The pilus assembly protein of Acinetobacter equi presents a site where aromatic side chains lie among charged residues and exposed backbone. A binder must cover the nonpolar surfaces without stranding polar groups that would otherwise bond to water.

Target sequence: MGVFMHNYELRIDLSDKEALYHSDMPYVLGGGLFIPSKLNVSMGEVLSIRLVLPEEEQEILLKAKVVWMSQKQNGIKPQGFGVQILGEDSIFYKAKAEKLLAGIKANARSSYTM

Starting 69-residue minibinder: SSREERVMKIIIEKVEKGELLEAANIMVKAFAIPPENISDDEWEFLMAAKHGDKKRMKKLAKKILKKIQ

The predicted pose of the binder on its target:
């Protein structure tokens, strides 16, 4: 019988830079991620996340707190939840994300405002 | 509250000037986002800032201000 072993741990695959860009919430204090998901989580719940980032073979283990939830009844938002990255993992994630996303932000600005 | 109202007016001014990332940072600091919670409108404002969507930021900031008033 196939049973998920995920009591406190989620695996989030953001190995595509575009996926990381859409998930990254840089304005959340300490760094944040939006996770599209139907999982039943609670506000304030602390999760362990196995995060796969672009250009990294090794998963990164993070602790993060649920700080926002989007349910289908609120319409225009994708279903999922937002987390705040906790502790020293915040510093590590933010440094990695800044490097990985730098080219994407520059390309978006330079490509298209006319 | 009058403090929150003043902050939102500053945020709207920054958005009008095209200072979208600064507007988002002011909201985060002023409303201590998180740890309590982030409202739907606040979340969308921050996501719009990330995507450079000035028009949507203006709409959401005004909606947030109206709820405070």

All structures and outcomes here were predicted, and none was measured. Each mutant was compared with the parent sequence, meaning the best design up to that point, and only improvements were carried forward.

## Histidine 51 to arginine

Binder His51, in helix 3, rested against target Tyr21. With arginine here, binding was expected to stay level with the parent sequence. The binder adopted a different pose, in which Arg51 only grazed target Ser110. Histidine was retained.

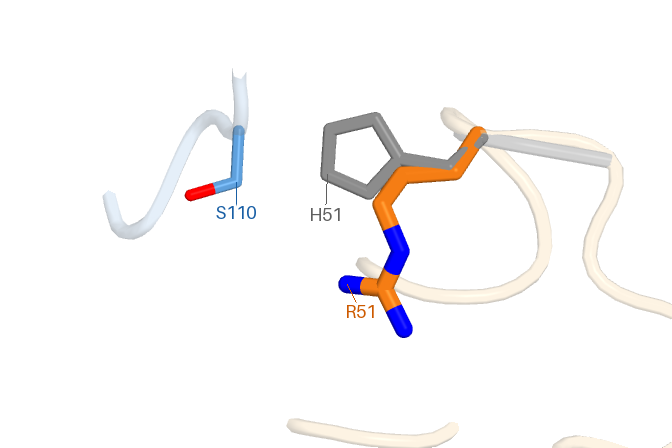
Histidine 51 (gray) to arginine (orange) near target Ser110 (blue), with the old binder laid onto the new pose. Here and below, any dashes link polar atoms that lie close in one sampled model; the text follows the consensus of the predictions, so the two can differ.

## Lysine 50 to tyrosine

Binder Lys50, in helix 3, hydrogen-bonded to the backbone of target Tyr21, His22 and Asp24. The tyrosine mutant's predicted interaction lost strength. No reliable pose emerged, plausibly because a phenol cannot replace an ammonium group that donates bonds to several carbonyls.

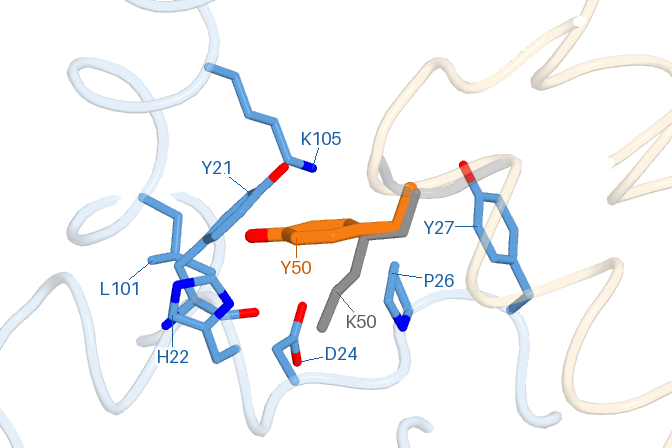
Lysine 50 to tyrosine, overlaid on the earlier pose, with target Tyr21, His22 and Asp24.

## Glutamate 42 to alanine

Binder Glu42, in helix 3, had no steady target contact. The alanine mutant was predicted to engage the target far more strongly and became the parent sequence.

Ala42 made no steady contact either, but the pose shifted. Binder Asn25 gained a hydrogen bond to the backbone of target Tyr27, while binder Val28 and the Phe31 backbone engaged target Trp68. Binder Ile38 and Asp40 released Trp68, and binder Trp43 left target Met25. The benefit was presumably indirect, arising from charge removal or alanine's preference for helices.

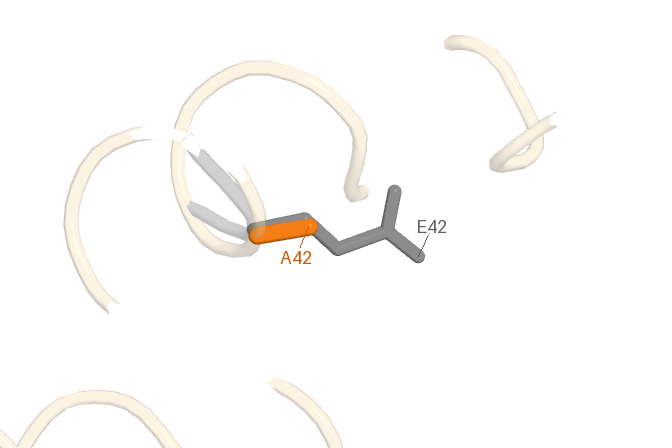
Glutamate 42 to alanine, with the old binder laid onto the new pose.

## Leucine 21 to valine

Binder Leu21, in helix 2, lay against target Tyr27. In the modelled complex, the valine mutant bound less favorably. The contact survived, but a shorter, β-branched side chain may cover the ring less well and suit the helix poorly.

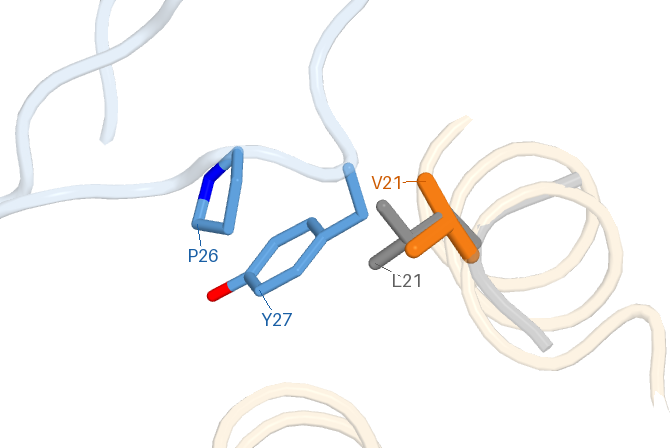
Leucine 21 to valine beside target Pro26 and Tyr27.

## Asparagine 25 to valine

Binder Asn25, in helix 2, hydrogen-bonded to the backbone of target Tyr27. The valine form was predicted to grip far less tightly. Val25 touched Tyr27, but binder Leu21 no longer did. Nonpolar contact apparently could not replace the amide's hydrogen bond.

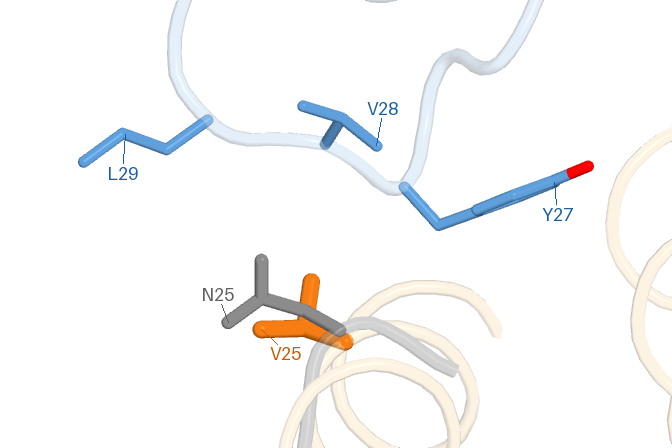
Asparagine 25 to valine with target Tyr27, Val28 and Leu29.

## Isoleucine 33 to aspartate

Binder Ile33, in the loop between helices 2 and 3, nestled against target Met43 and Met69. With aspartate, binding was expected to decrease sharply. The pose shifted and Asp33 met target Leu29. Binder Asn25 and Phe31 lost their hydrogen bonds, although binder Glu36 gained a salt bridge to target Lys65. The methionines probably offered a poor environment for a carboxylate.

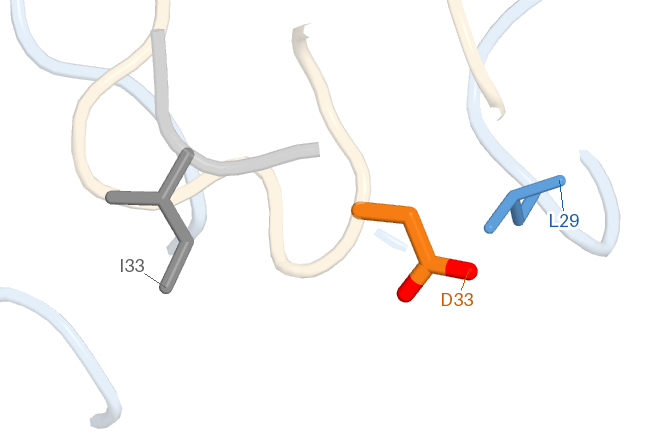
Isoleucine 33 to aspartate near target Leu29, with the old binder laid onto the new pose.

## Alanine 24 to isoleucine

Binder Ala24, in helix 2, touched target Tyr27. The isoleucine mutant's computed interaction was much weaker. Ile24 still reached Tyr27, but in a different pose, suggesting that the original arrangement lacked room for it.

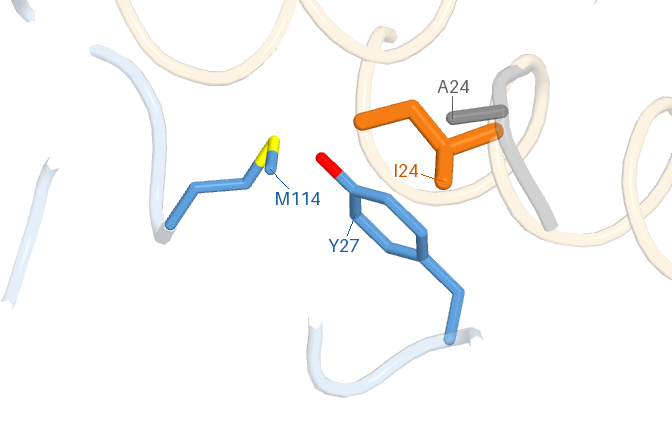
Alanine 24 to isoleucine near target Tyr27 and Met114, with the old binder laid onto the new pose.

## Phenylalanine 31 to valine

Binder loop residue Phe31 hydrogen-bonded through its backbone to target Trp68. The valine mutant was predicted to engage about as strongly as the parent sequence and was not adopted. The bond persisted, and binder Glu44 gained contact with target Ile76. The backbone seemed to matter more here than the ring.

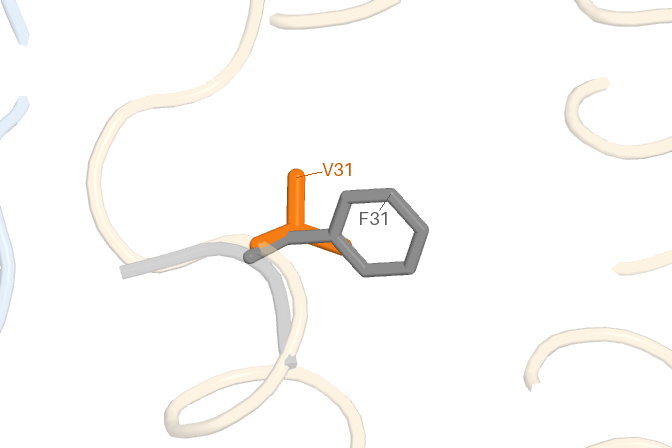
Phenylalanine 31 to valine in the binder.

## Leucine 46 to methionine

Binder Leu46, in helix 3, contacted target Tyr27 and Trp68. In the modelled complex, the methionine mutant bound about as favorably. Met46 reached both rings, suggesting that a similarly sized nonpolar chain sufficed. Leucine stayed.

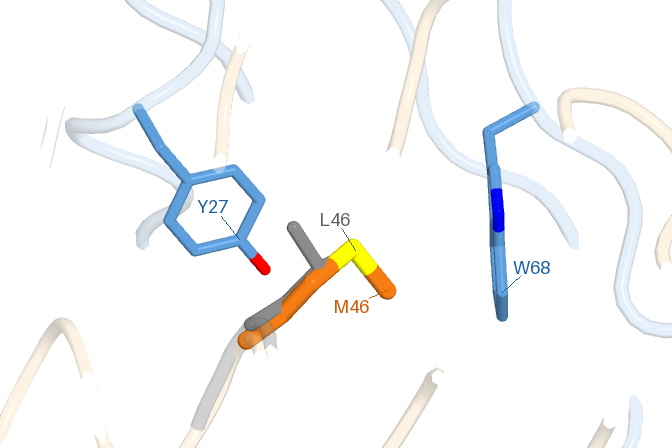
Leucine 46 to methionine with target Tyr27 and Trp68.

## Alanine 32 to arginine

Binder loop residue Ala32 touched target Met43 and shared a backbone-to-backbone hydrogen bond with target Met69. The arginine form had a far looser predicted grip. It could not be placed reliably, perhaps because a long, charged side chain obstructed the close approach of the backbones.

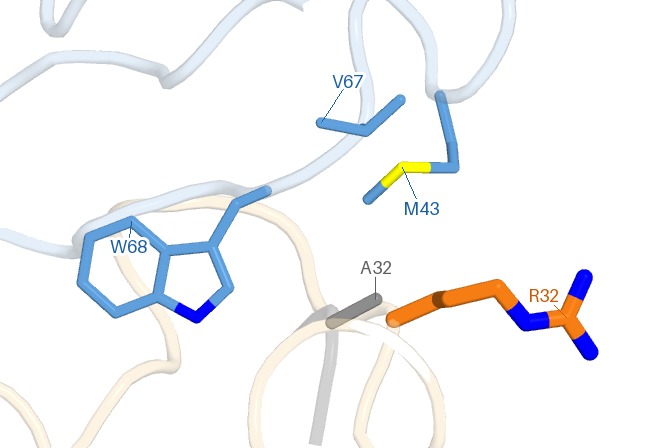
Alanine 32 to arginine, overlaid on the earlier pose, with target Met43, Val67 and Trp68.

## Alanine 24 to leucine

The methyl group of binder Ala24 lay against target Tyr27. With leucine in its place, binding was expected to fall steeply. No dependable pose was found. Leucine favors helices and lacks isoleucine's β-branch, so bulk was the likelier shared problem.

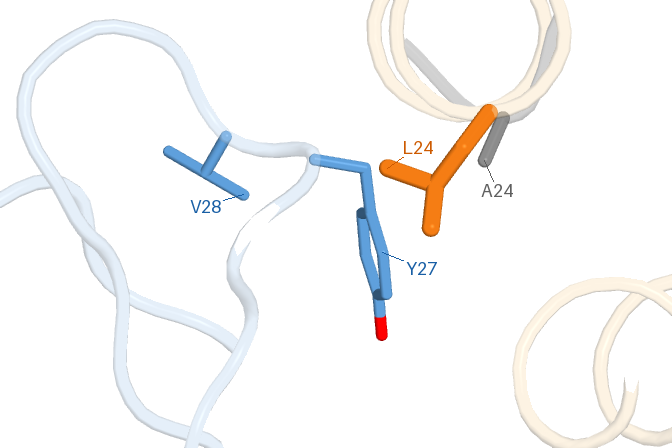
Alanine 24 to leucine, overlaid on the earlier pose, with target Tyr27 and Val28.

## Alanine 32 to proline

Binder Ala32 adjoined target Met43 and bonded to the backbone of target Met69. The proline mutant's predicted interaction gained strength, and this mutation joined Ala42 in the parent sequence. Pro32 kept both contacts, and binder Ile33 additionally reached target Gln71. Proline lacks an amide hydrogen, but its carbonyl can still accept a hydrogen bond. Its compact ring may have stiffened the loop while fitting where arginine did not.

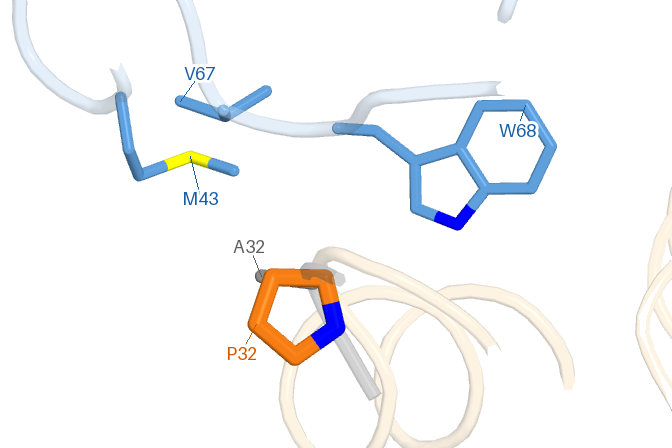
Alanine 32 to proline with target Met43, Val67 and Trp68.

## Aspartate 53 to tyrosine

Binder Asp53, in the loop after helix 3, made no lasting target contact. The tyrosine mutant was predicted to engage far less strongly. Its placement was uncertain, and the contacts did not explain the loss.

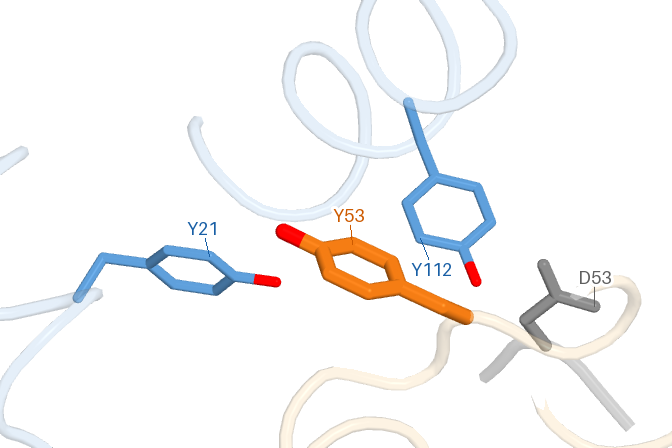
Aspartate 53 to tyrosine, overlaid on the earlier pose, with target Tyr21 and Tyr112.

## Alanine 24 to tryptophan

Binder Ala24 still faced target Tyr27 in the updated parent sequence. In the modelled complex, the tryptophan mutant bound far less favorably. It had no well-defined pose, consistent with the crowding inferred for isoleucine and leucine.

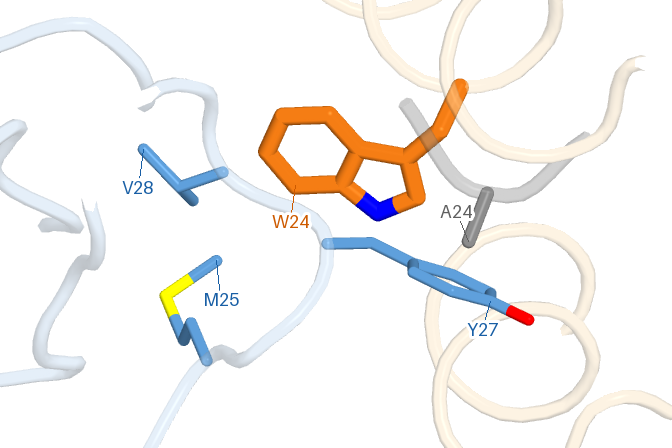
Alanine 24 to tryptophan with target Met25, Tyr27 and Val28.

## Leucine 21 to methionine

Binder Leu21 now contacted target Pro26 and Tyr27. The methionine form was predicted to grip about as tightly and was not kept. Both contacts remained, although binder Ser39 left target Lys77. Unlike valine, methionine probably preserved leucine's reach and helical preference.

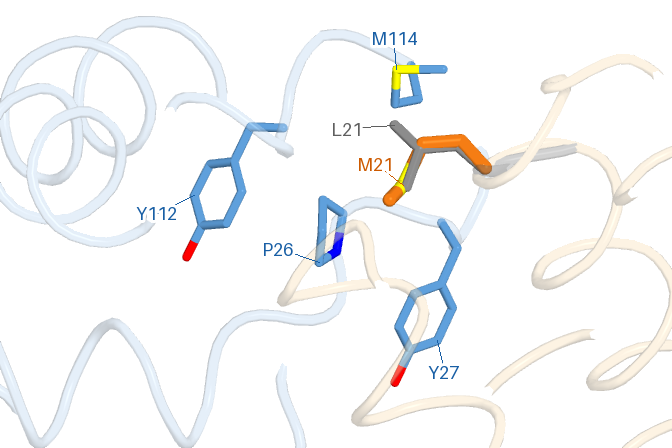
Leucine 21 to methionine with target Pro26, Tyr27, Tyr112 and Met114.

## Lysine 50 to glutamate

Binder Lys50 bonded to the backbone of target Tyr21, His22 and Asp24 and lay along Tyr21 and Pro26. With glutamate, binding was expected to decrease. Glu50 kept the packing but lost the hydrogen bonds and brought a like charge near target Asp24. Together with the tyrosine mutant, this suggested a preference for a positively charged donor.

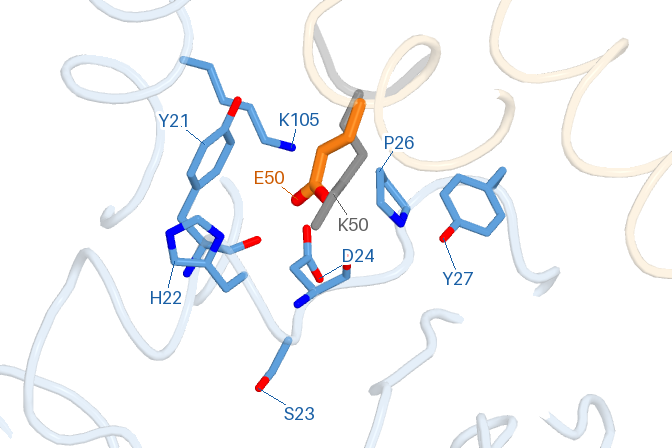
Lysine 50 to glutamate with target Tyr21, His22, Asp24 and Pro26.

## Serine 39 to tryptophan

Binder Ser39, in helix 3, touched target Lys77. The tryptophan mutant's computed interaction lost strength. Trp39 met target Ser70 instead, while binder Ile33 lost target Met69 and binder Trp43 lost target Lys77. The large ring may have pushed these neighboring contacts apart.

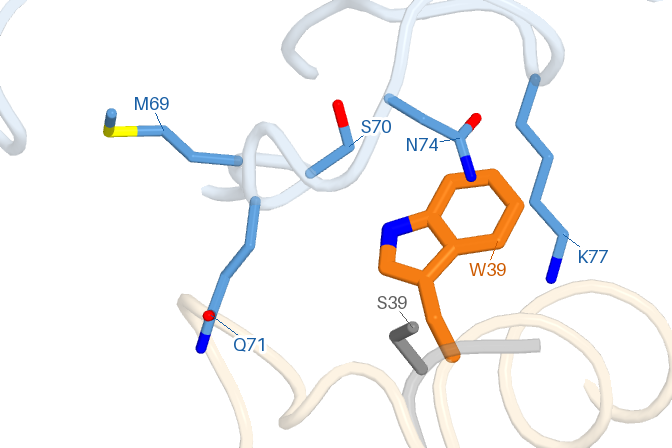
Serine 39 to tryptophan with target Met69, Ser70 and Lys77.

## The resulting design and the target's preferences

The best design combined glutamate 42 to alanine with alanine 32 to proline. It was predicted to bind far better than the starting design, through a confidently modelled interface.

Final sequence: SSREERVMKIIIEKVEKGELLEAANIMVKAFPIPPENISDDAWEFLMAAKHGDKKRMKKLAKKILKKIQ

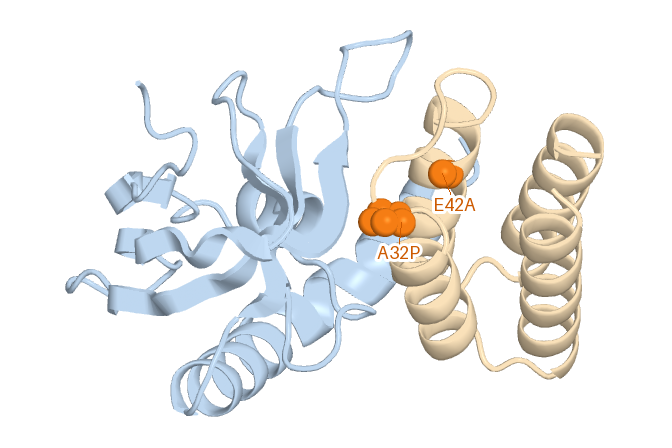
The final complex, with the target pale blue, the binder pale orange and the mutated side chains as orange spheres.

The predictions favored nonpolar cover for target Tyr27 and Trp68, supplied by binder positions 21, 24, 28, 34, 43 and 46. Leucine or methionine served at 21 and 46, whereas position 24 preferred alanine to every larger residue tried. Beside target Met43 and Met69, they favored proline at binder position 32 and a nonpolar residue at 33. Position 31 bonded through its backbone and tolerated valine.

Exposed target backbone was best matched by the amide of binder Asn25 and the ammonium group of binder Lys50. The predictions argued against valine at binder positions 21 and 25, bulk at 24 and 39, arginine at 32, tyrosine at 50 and negative charge at 33 or 50. They also favored binder Ala42 and Asp53, although neither made steady contact with the target.